Engineer: The target is a Se/S carrier protein-like domain-containing protein from Bacillota: MNKEYLSTDIPVSSLTYALKGQKLLEQKGFRAWAGRDHDRIQGCGYKLTVKGDAQRAKQLLQSGGIKLARSTQPKAGEGR

The starting binder is a nanobody, numbered sequentially along its chain: QVQLVESGGGLVQPGGSLRLSCAASRSISSDDTVGWYRQAPGKERESVASHISGLAPYYADSVKGRFTISRDNAKNTVYLQMNSLKPEDTAVYYCTTFDHRTRRDSWGQGTQVTVSS

Here is the predicted structure of the unmutated complex.
Amino acid sequence: MNKEYLSTDIPVSSLTYALKGQKLLEQKGFRAWAGRDHDRIQGCGYKLTVKGDAQRAKQLLQSGGIKLARSTQPKAGEGR
Amino acid sequence: QVQLVESGGGLVQPGGSLRLSCAASRSISSDDTVGWYRQAPGKERESVASHISGLAPYYADSVKGRFTISRDNAKNTVYLQMNSLKPEDTAVYYCTTFDHRTRRDSWGQGTQVTVSS
């Protein structure tokens, strides 16, 4: 089932990882967009916005060697 | 929301060039991701190129070195320069934008590119 309405920001550690992650996710059929992460002052500064199953997207990124950044925990901002 | 209209598609011989244009109905933010997708008959839609102002663009491996995405924010226009075209590039090409603040994507109606002798 296509979950196009659900979108999740996945922080990544560099522009290189954002671009590699976008490519990886799109090869697996996801819709993904590398972007600037304006929600932080320090840290990664980059993100992937992904529509669909964010849990699977994170797993694919990690298994593909994409270095994620800090906000991977389900914290107060989960409902963003 | 943004309305997008593509133009510049057509029939071209292998090795030829085309430049696609995508006119947006209003300003595209420099933080918005713009991109081009394509879909050939009987195949899944695939990303061709994407870009955020000031950052390095992304290209699919199949088009890297041959295609160039650019944008002119003053004209609210996104471009795709396609060089060294191959029959495998035959597809409907779609312009897209993604607004990272609203999490909404916008798509044009597509323009046909046919590479054939």

How does it sit?

Analyst: All structures and binding changes here are computed predictions, not laboratory measurements. In CDR3, Phe98, His100 and Asp105 gather around target Trp33. Salt bridges join binder Arg103 to target Asp9, and binder Asp105 to target Arg31 and Lys51. CDR2 lies between the target's Ala34–Arg36 strand and its helical face, CDR1 also reaches that strand, and framework Tyr37 hydrogen-bonds to target Glu26.

Engineer: What happens when the binder takes p.Thr33Val in CDR1 with p.Ser50Asp and p.Gly54Ala in CDR2?

Analyst: Predicted binding is far weaker, with no reliable pose. Valine lacks the hydroxyl of binder Thr33, which hydrogen-bonds to the target's Ala34 backbone, and aspartate adds charge where Ser50 bonds to target Gln22. Either could matter, as could restricting Gly54.

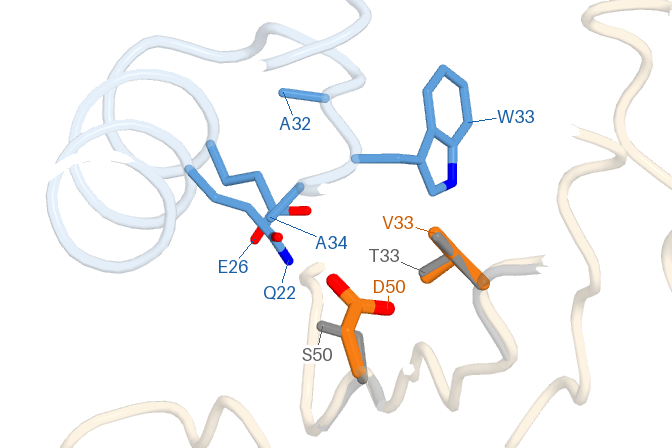
Binder p.Thr33Val and p.Ser50Asp overlaid on the earlier pose, with old side chains gray, new ones orange, and target residues including Gln22, Trp33 and Ala34 blue. Here and below, any dashes link polar atoms that lie close in one sampled model; the discussion ignores those that don't recur across predictions.

Engineer: And p.Ser53Asn and p.Tyr58Trp in CDR2, with p.His100Phe in CDR3?

Analyst: A predicted gain, and this mutant becomes the working design. Phe100 trades histidine's hydrogen bond to target Thr49 for packing, adding Gly35 while keeping Trp33 and Lys47. Trp58 rests on target Leu19, where tyrosine met Lys23, and Asn53 keeps the backbone bond to target Arg36. Better nonpolar packing may outweigh the loss of binder Asp31's salt bridge to Arg36, but no substitution can take sole credit.

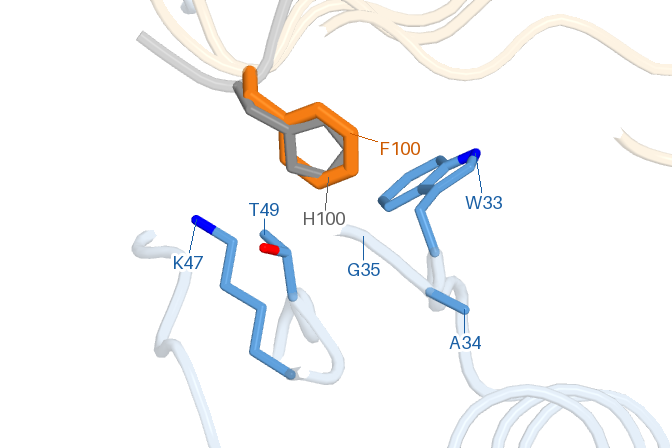
Binder p.His100Phe among target Trp33, Gly35, Lys47 and Thr49.

Engineer: What about p.Ile52Ser in CDR2 with p.Asp105Pro in CDR3?

Analyst: The pair is expected to reduce affinity sharply, and its placement is uncertain. Serine offers less surface than Ile52 lays against target Ala34 and Gly35, while proline cannot reproduce Asp105's salt bridge to target Arg31.

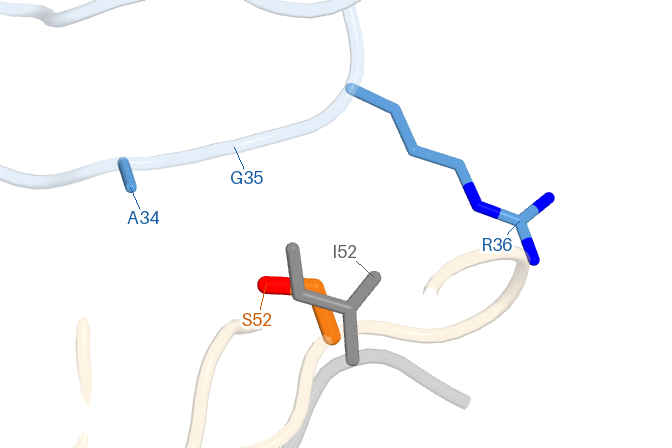
Binder p.Ile52Ser on the earlier pose, beside target Ala34, Gly35 and Arg36.

Engineer: And p.Arg104Pro alone, in CDR3?

Analyst: A large predicted loss, leaving no dependable pose. Arg104 has no consistent target partner, so contacts don't explain it. Proline may distort the backbone that positions its neighbours, Arg103 and Asp105.

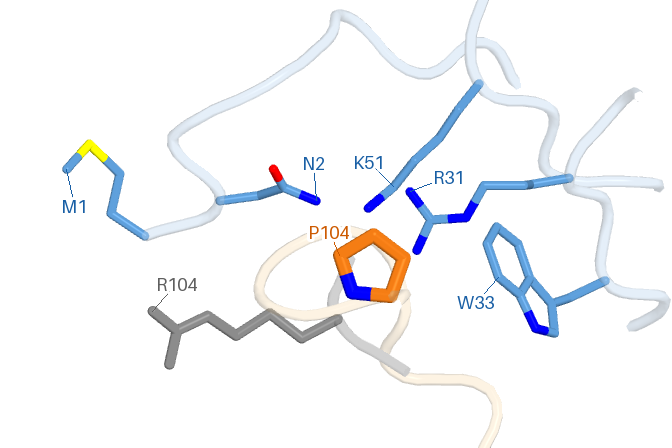
Binder p.Arg104Pro on the earlier pose, near target Arg31, Trp33 and Lys51.

Engineer: How does p.Phe98His fare in the same loop?

Analyst: Predicted binding is much weaker, and the mutant cannot be placed with confidence. Phe98 sits against target Trp33 and Thr49. Histidine keeps a ring but is smaller and more polar, suggesting that this spot needs a substantial hydrophobic face.

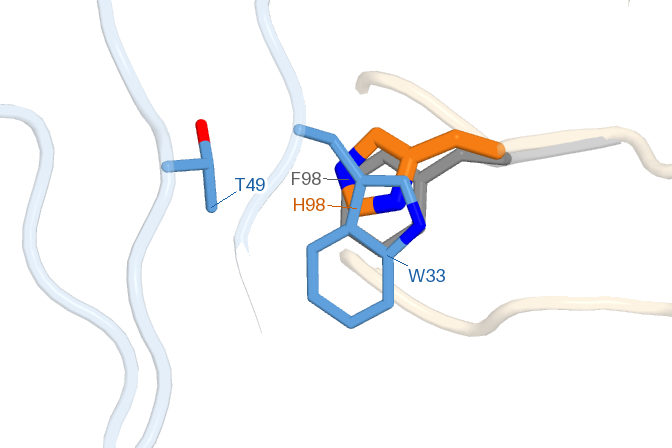
Binder p.Phe98His on the earlier pose, against target Trp33 and Thr49.

Engineer: Suppose p.Phe98His comes with p.Ser50Lys and p.Ile52Val?

Analyst: Again the predicted loss is large and the pose unresolved. Lysine adds length and charge where Ser50 grazes target Leu19, and valine trims the side chain facing target Ala34 and Gly35. His98 is damaging alone, so their own effects are hidden.

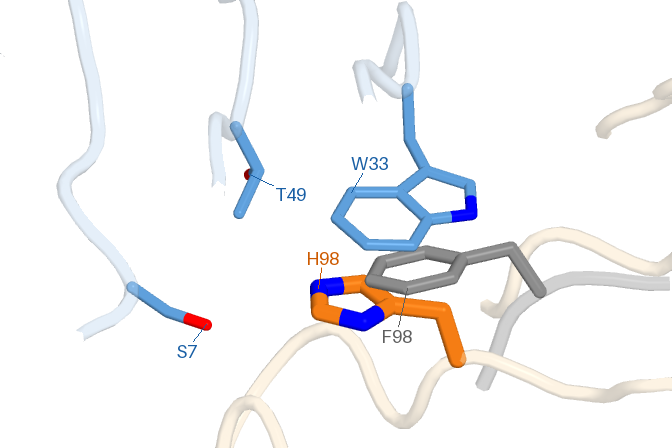
Binder p.Phe98His with target Ser7, Trp33 and Thr49.

Engineer: What of p.Leu55Val in CDR2, with p.Phe98Asn and p.Arg103Pro?

Analyst: This mutant is expected to reduce affinity greatly, with no clear binding mode. Leu55 normally leans on target Arg36. Asparagine removes the ring beside target Trp33, and proline removes the charge paired with target Asp9. The combination cannot tell us each one's share.

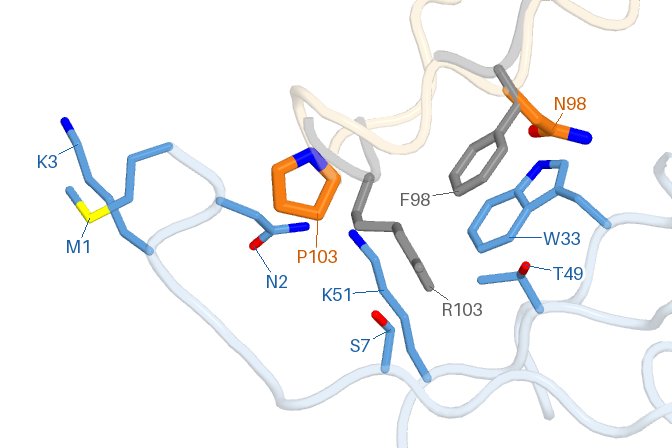
Binder p.Arg103Pro and p.Phe98Asn on the earlier pose, near target Ser7, Trp33, Thr49 and Lys51.

Engineer: And p.Ser29Gly in CDR1 with p.Ala56Ile in CDR2?

Analyst: Predicted binding is stronger, and both join the working design. The contacts offer little explanation: before and after, position 29 has no lasting partner and position 56 only brushes target Leu15.

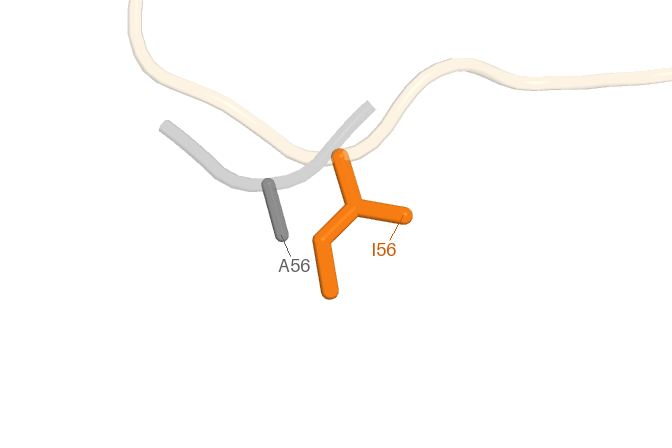
Binder p.Ala56Ile, with no target residue close enough to draw.

Engineer: What do p.Phe98Val and p.Asp105Thr do together?

Analyst: They bring a large predicted loss and no trustworthy pose. Both original residues contact target Trp33. Valine probably covers less of its ring than phenylalanine does, and neutral threonine cannot form the salt bridge to target Arg31.

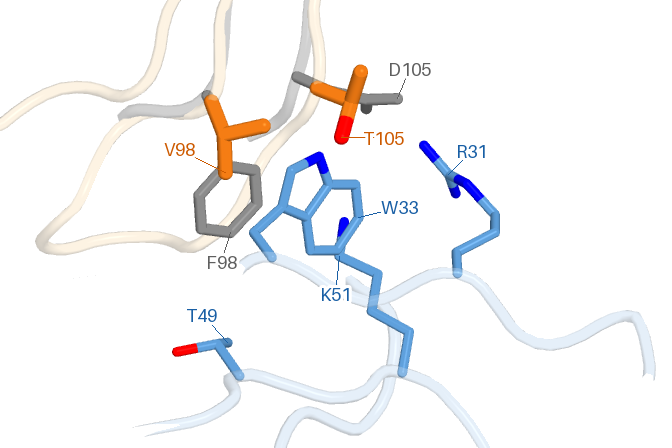
Binder p.Phe98Val and p.Asp105Thr on the earlier pose, by target Arg31, Trp33, Thr49 and Lys51.

Engineer: How about p.Ile52Asp, p.Trp58Gln and p.Arg103Glu?

Analyst: Predicted binding is far weaker, and the arrangement is uncertain. Polar side chains replace those resting on target Ala34, Leu19 and Lys23, while glutamate puts a negative charge where arginine pairs with target Asp9. Lost packing and repulsion are both plausible causes.

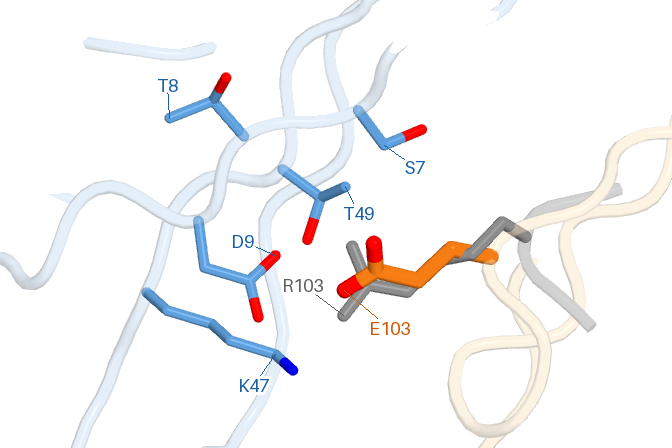
Binder p.Arg103Glu with target Ser7, Asp9, Lys47 and Thr49.

Engineer: And p.Arg103Pro by itself?

Analyst: It is expected to reduce affinity. Proline keeps the backbone hydrogen bond to target Lys51 but gives up the Asp9 salt bridge, the Ser7 hydrogen bond and the Thr49 packing. Those target contacts seem worth the cost of holding arginine near the target's positive Lys47.

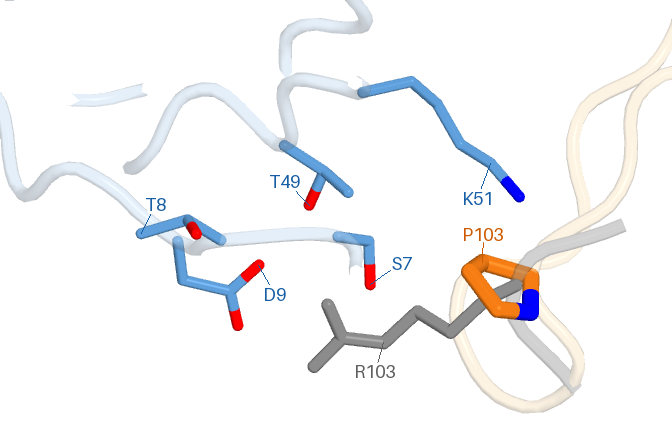
Binder p.Arg103Pro with target Ser7, Asp9, Thr49 and Lys51.

Engineer: What about p.Arg103Lys, with the reversion p.Phe100His?

Analyst: A predicted loss. Lys103 keeps the bridge to target Asp9 but loses the hydrogen bond to Ser7 and the packing against Thr49. His100 hydrogen-bonds to target Thr49 and the Ala34 backbone, and binder Asp31 regains its bridge to target Arg36. These polar links apparently cannot replace the fit of phenylalanine, arginine or both.

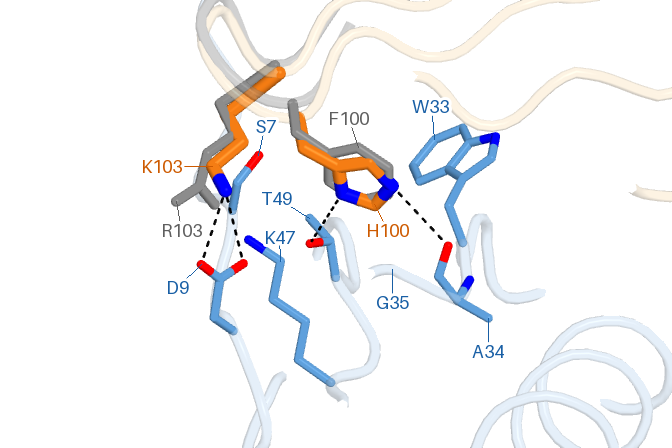
Binder p.Phe100His and p.Arg103Lys among target Ser7, Asp9, Trp33, Ala34 and Thr49.

Engineer: And p.Ser50Thr, p.Phe98Pro and p.Asp105Phe?

Analyst: Predicted binding is much weaker, without a settled pose. Ser50 only skims target Leu19, so the likelier causes are removing Phe98's ring from target Trp33 and Asp105's charge from target Arg31. A new ring at 105 does not rescue the mutant.

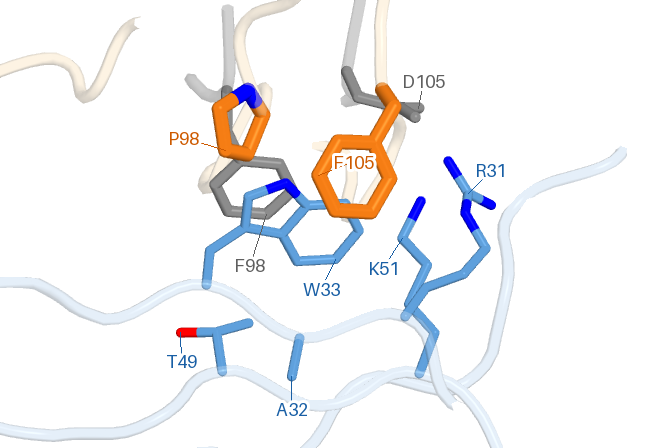
Binder p.Asp105Phe and p.Phe98Pro on the earlier pose, near target Arg31, Trp33, Thr49 and Lys51.

Engineer: What does p.Leu55Val do alone?

Analyst: It is expected to enhance affinity, and it enters the working design. Valine gives up leucine's contacts with target Leu15 and Arg36, but binder Asn53 now packs against Arg36 and gains a hydrogen bond to its backbone, and Asp105 bridges to target Lys51. Meanwhile binder Thr33 loses its bond to target Ala34, and Phe100 leaves target Thr49. The benefit looks indirect, perhaps because a shorter side chain lets the interface resettle.

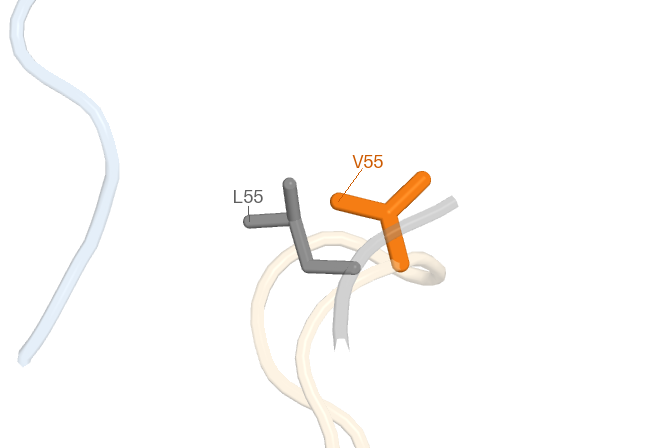
Binder p.Leu55Val, with the old binder laid onto the new pose and no target residue close enough to draw.

Engineer: And next door, p.Ile56Val?

Analyst: Predicted binding is weaker, so isoleucine stays. Ile56 now spans target Leu15 and Arg36, whereas valine reaches only Leu15. Binder Thr33 and Phe100 recover their lost contacts, and Asp31 meets target His38, yet isoleucine's extra reach appears to matter more.

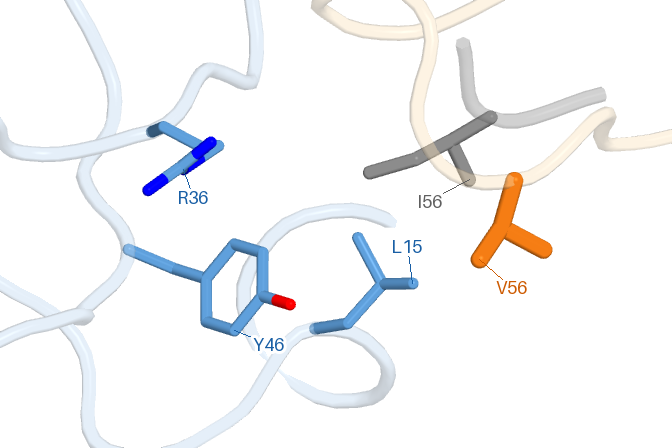
Binder p.Ile56Val with target Leu15, Arg36 and Tyr46.

Engineer: What happens with p.Ile52Leu in CDR2, plus p.Phe98Leu and p.Arg104Ile in CDR3?

Analyst: The predicted loss is large and no convincing pose emerges, so the working design is unchanged. Binder Ile52 now rests on target Leu19, Phe98 lies against target Trp33 and Thr49, and Arg104 only grazes target Lys51. Both leucines are still hydrophobic, which hints that shape matters too, particularly the flat ring at 98, though the three substitutions cannot be separated.

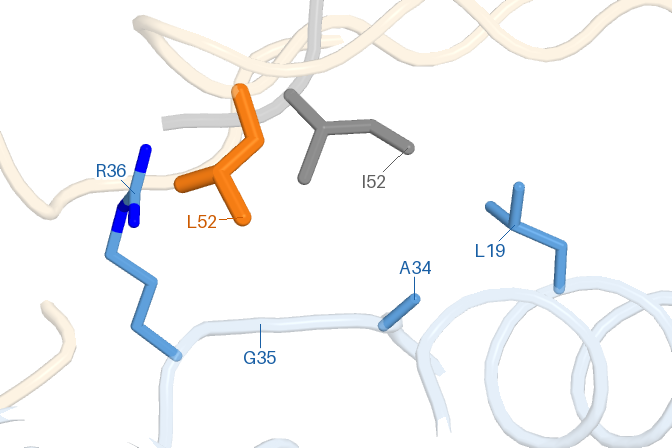
Binder p.Ile52Leu with target Leu19, Ala34, Gly35 and Arg36.

Engineer: Which design comes out best overall?

Analyst: The one carrying p.Ser29Gly, p.Ser53Asn, p.Leu55Val, p.Ala56Ile, p.Tyr58Trp and p.His100Phe. Its predicted binding is far stronger than the starting design's, though the modelled interface is only moderately certain. Its sequence is: QVQLVESGGGLVQPGGSLRLSCAASRSIGSDDTVGWYRQAPGKERESVASHINGVIPWYADSVKGRFTISRDNAKNTVYLQMNSLKPEDTAVYYCTTFDFRTRRDSWGQGTQVTVSS

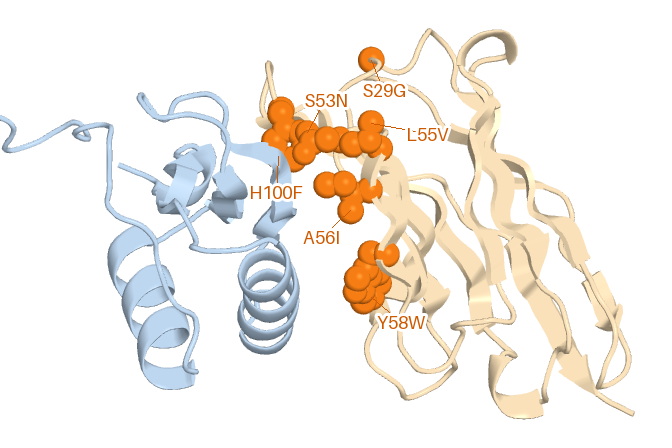
The whole final complex, with the target pale blue, the binder pale orange, and side chains that differ from the start as orange spheres.

Engineer: So what does this target want from a binder?

Analyst: The predictions favor hydrophobic rings around target Trp33, supplied by binder Phe98 and Phe100, with the evidence clearest for Phe98. Beside them they favor matched charges: Arg103 reaching target Asp9 and Ser7, and Asp105 facing target Arg31 and Lys51.

In CDR2 they favor nonpolar bulk, with Ile52 and Trp58 on target Leu19 and Ile56 across target Leu15 and Arg36, but the shorter valine at 55. Hydrogen bonds from Asn53 to the target's Arg36 backbone and from framework Tyr37 to target Glu26 complete the interface. Binder positions 52, 53, 58, 100 and 105 change only in combinations, and Tyr37 never changes, so their preferences are less certain.

The predictions argue against histidine at binder position 98, shortening Ile56, giving up the CDR3 salt bridges, and proline at 103 or 104, even though Arg104 itself hardly meets the target.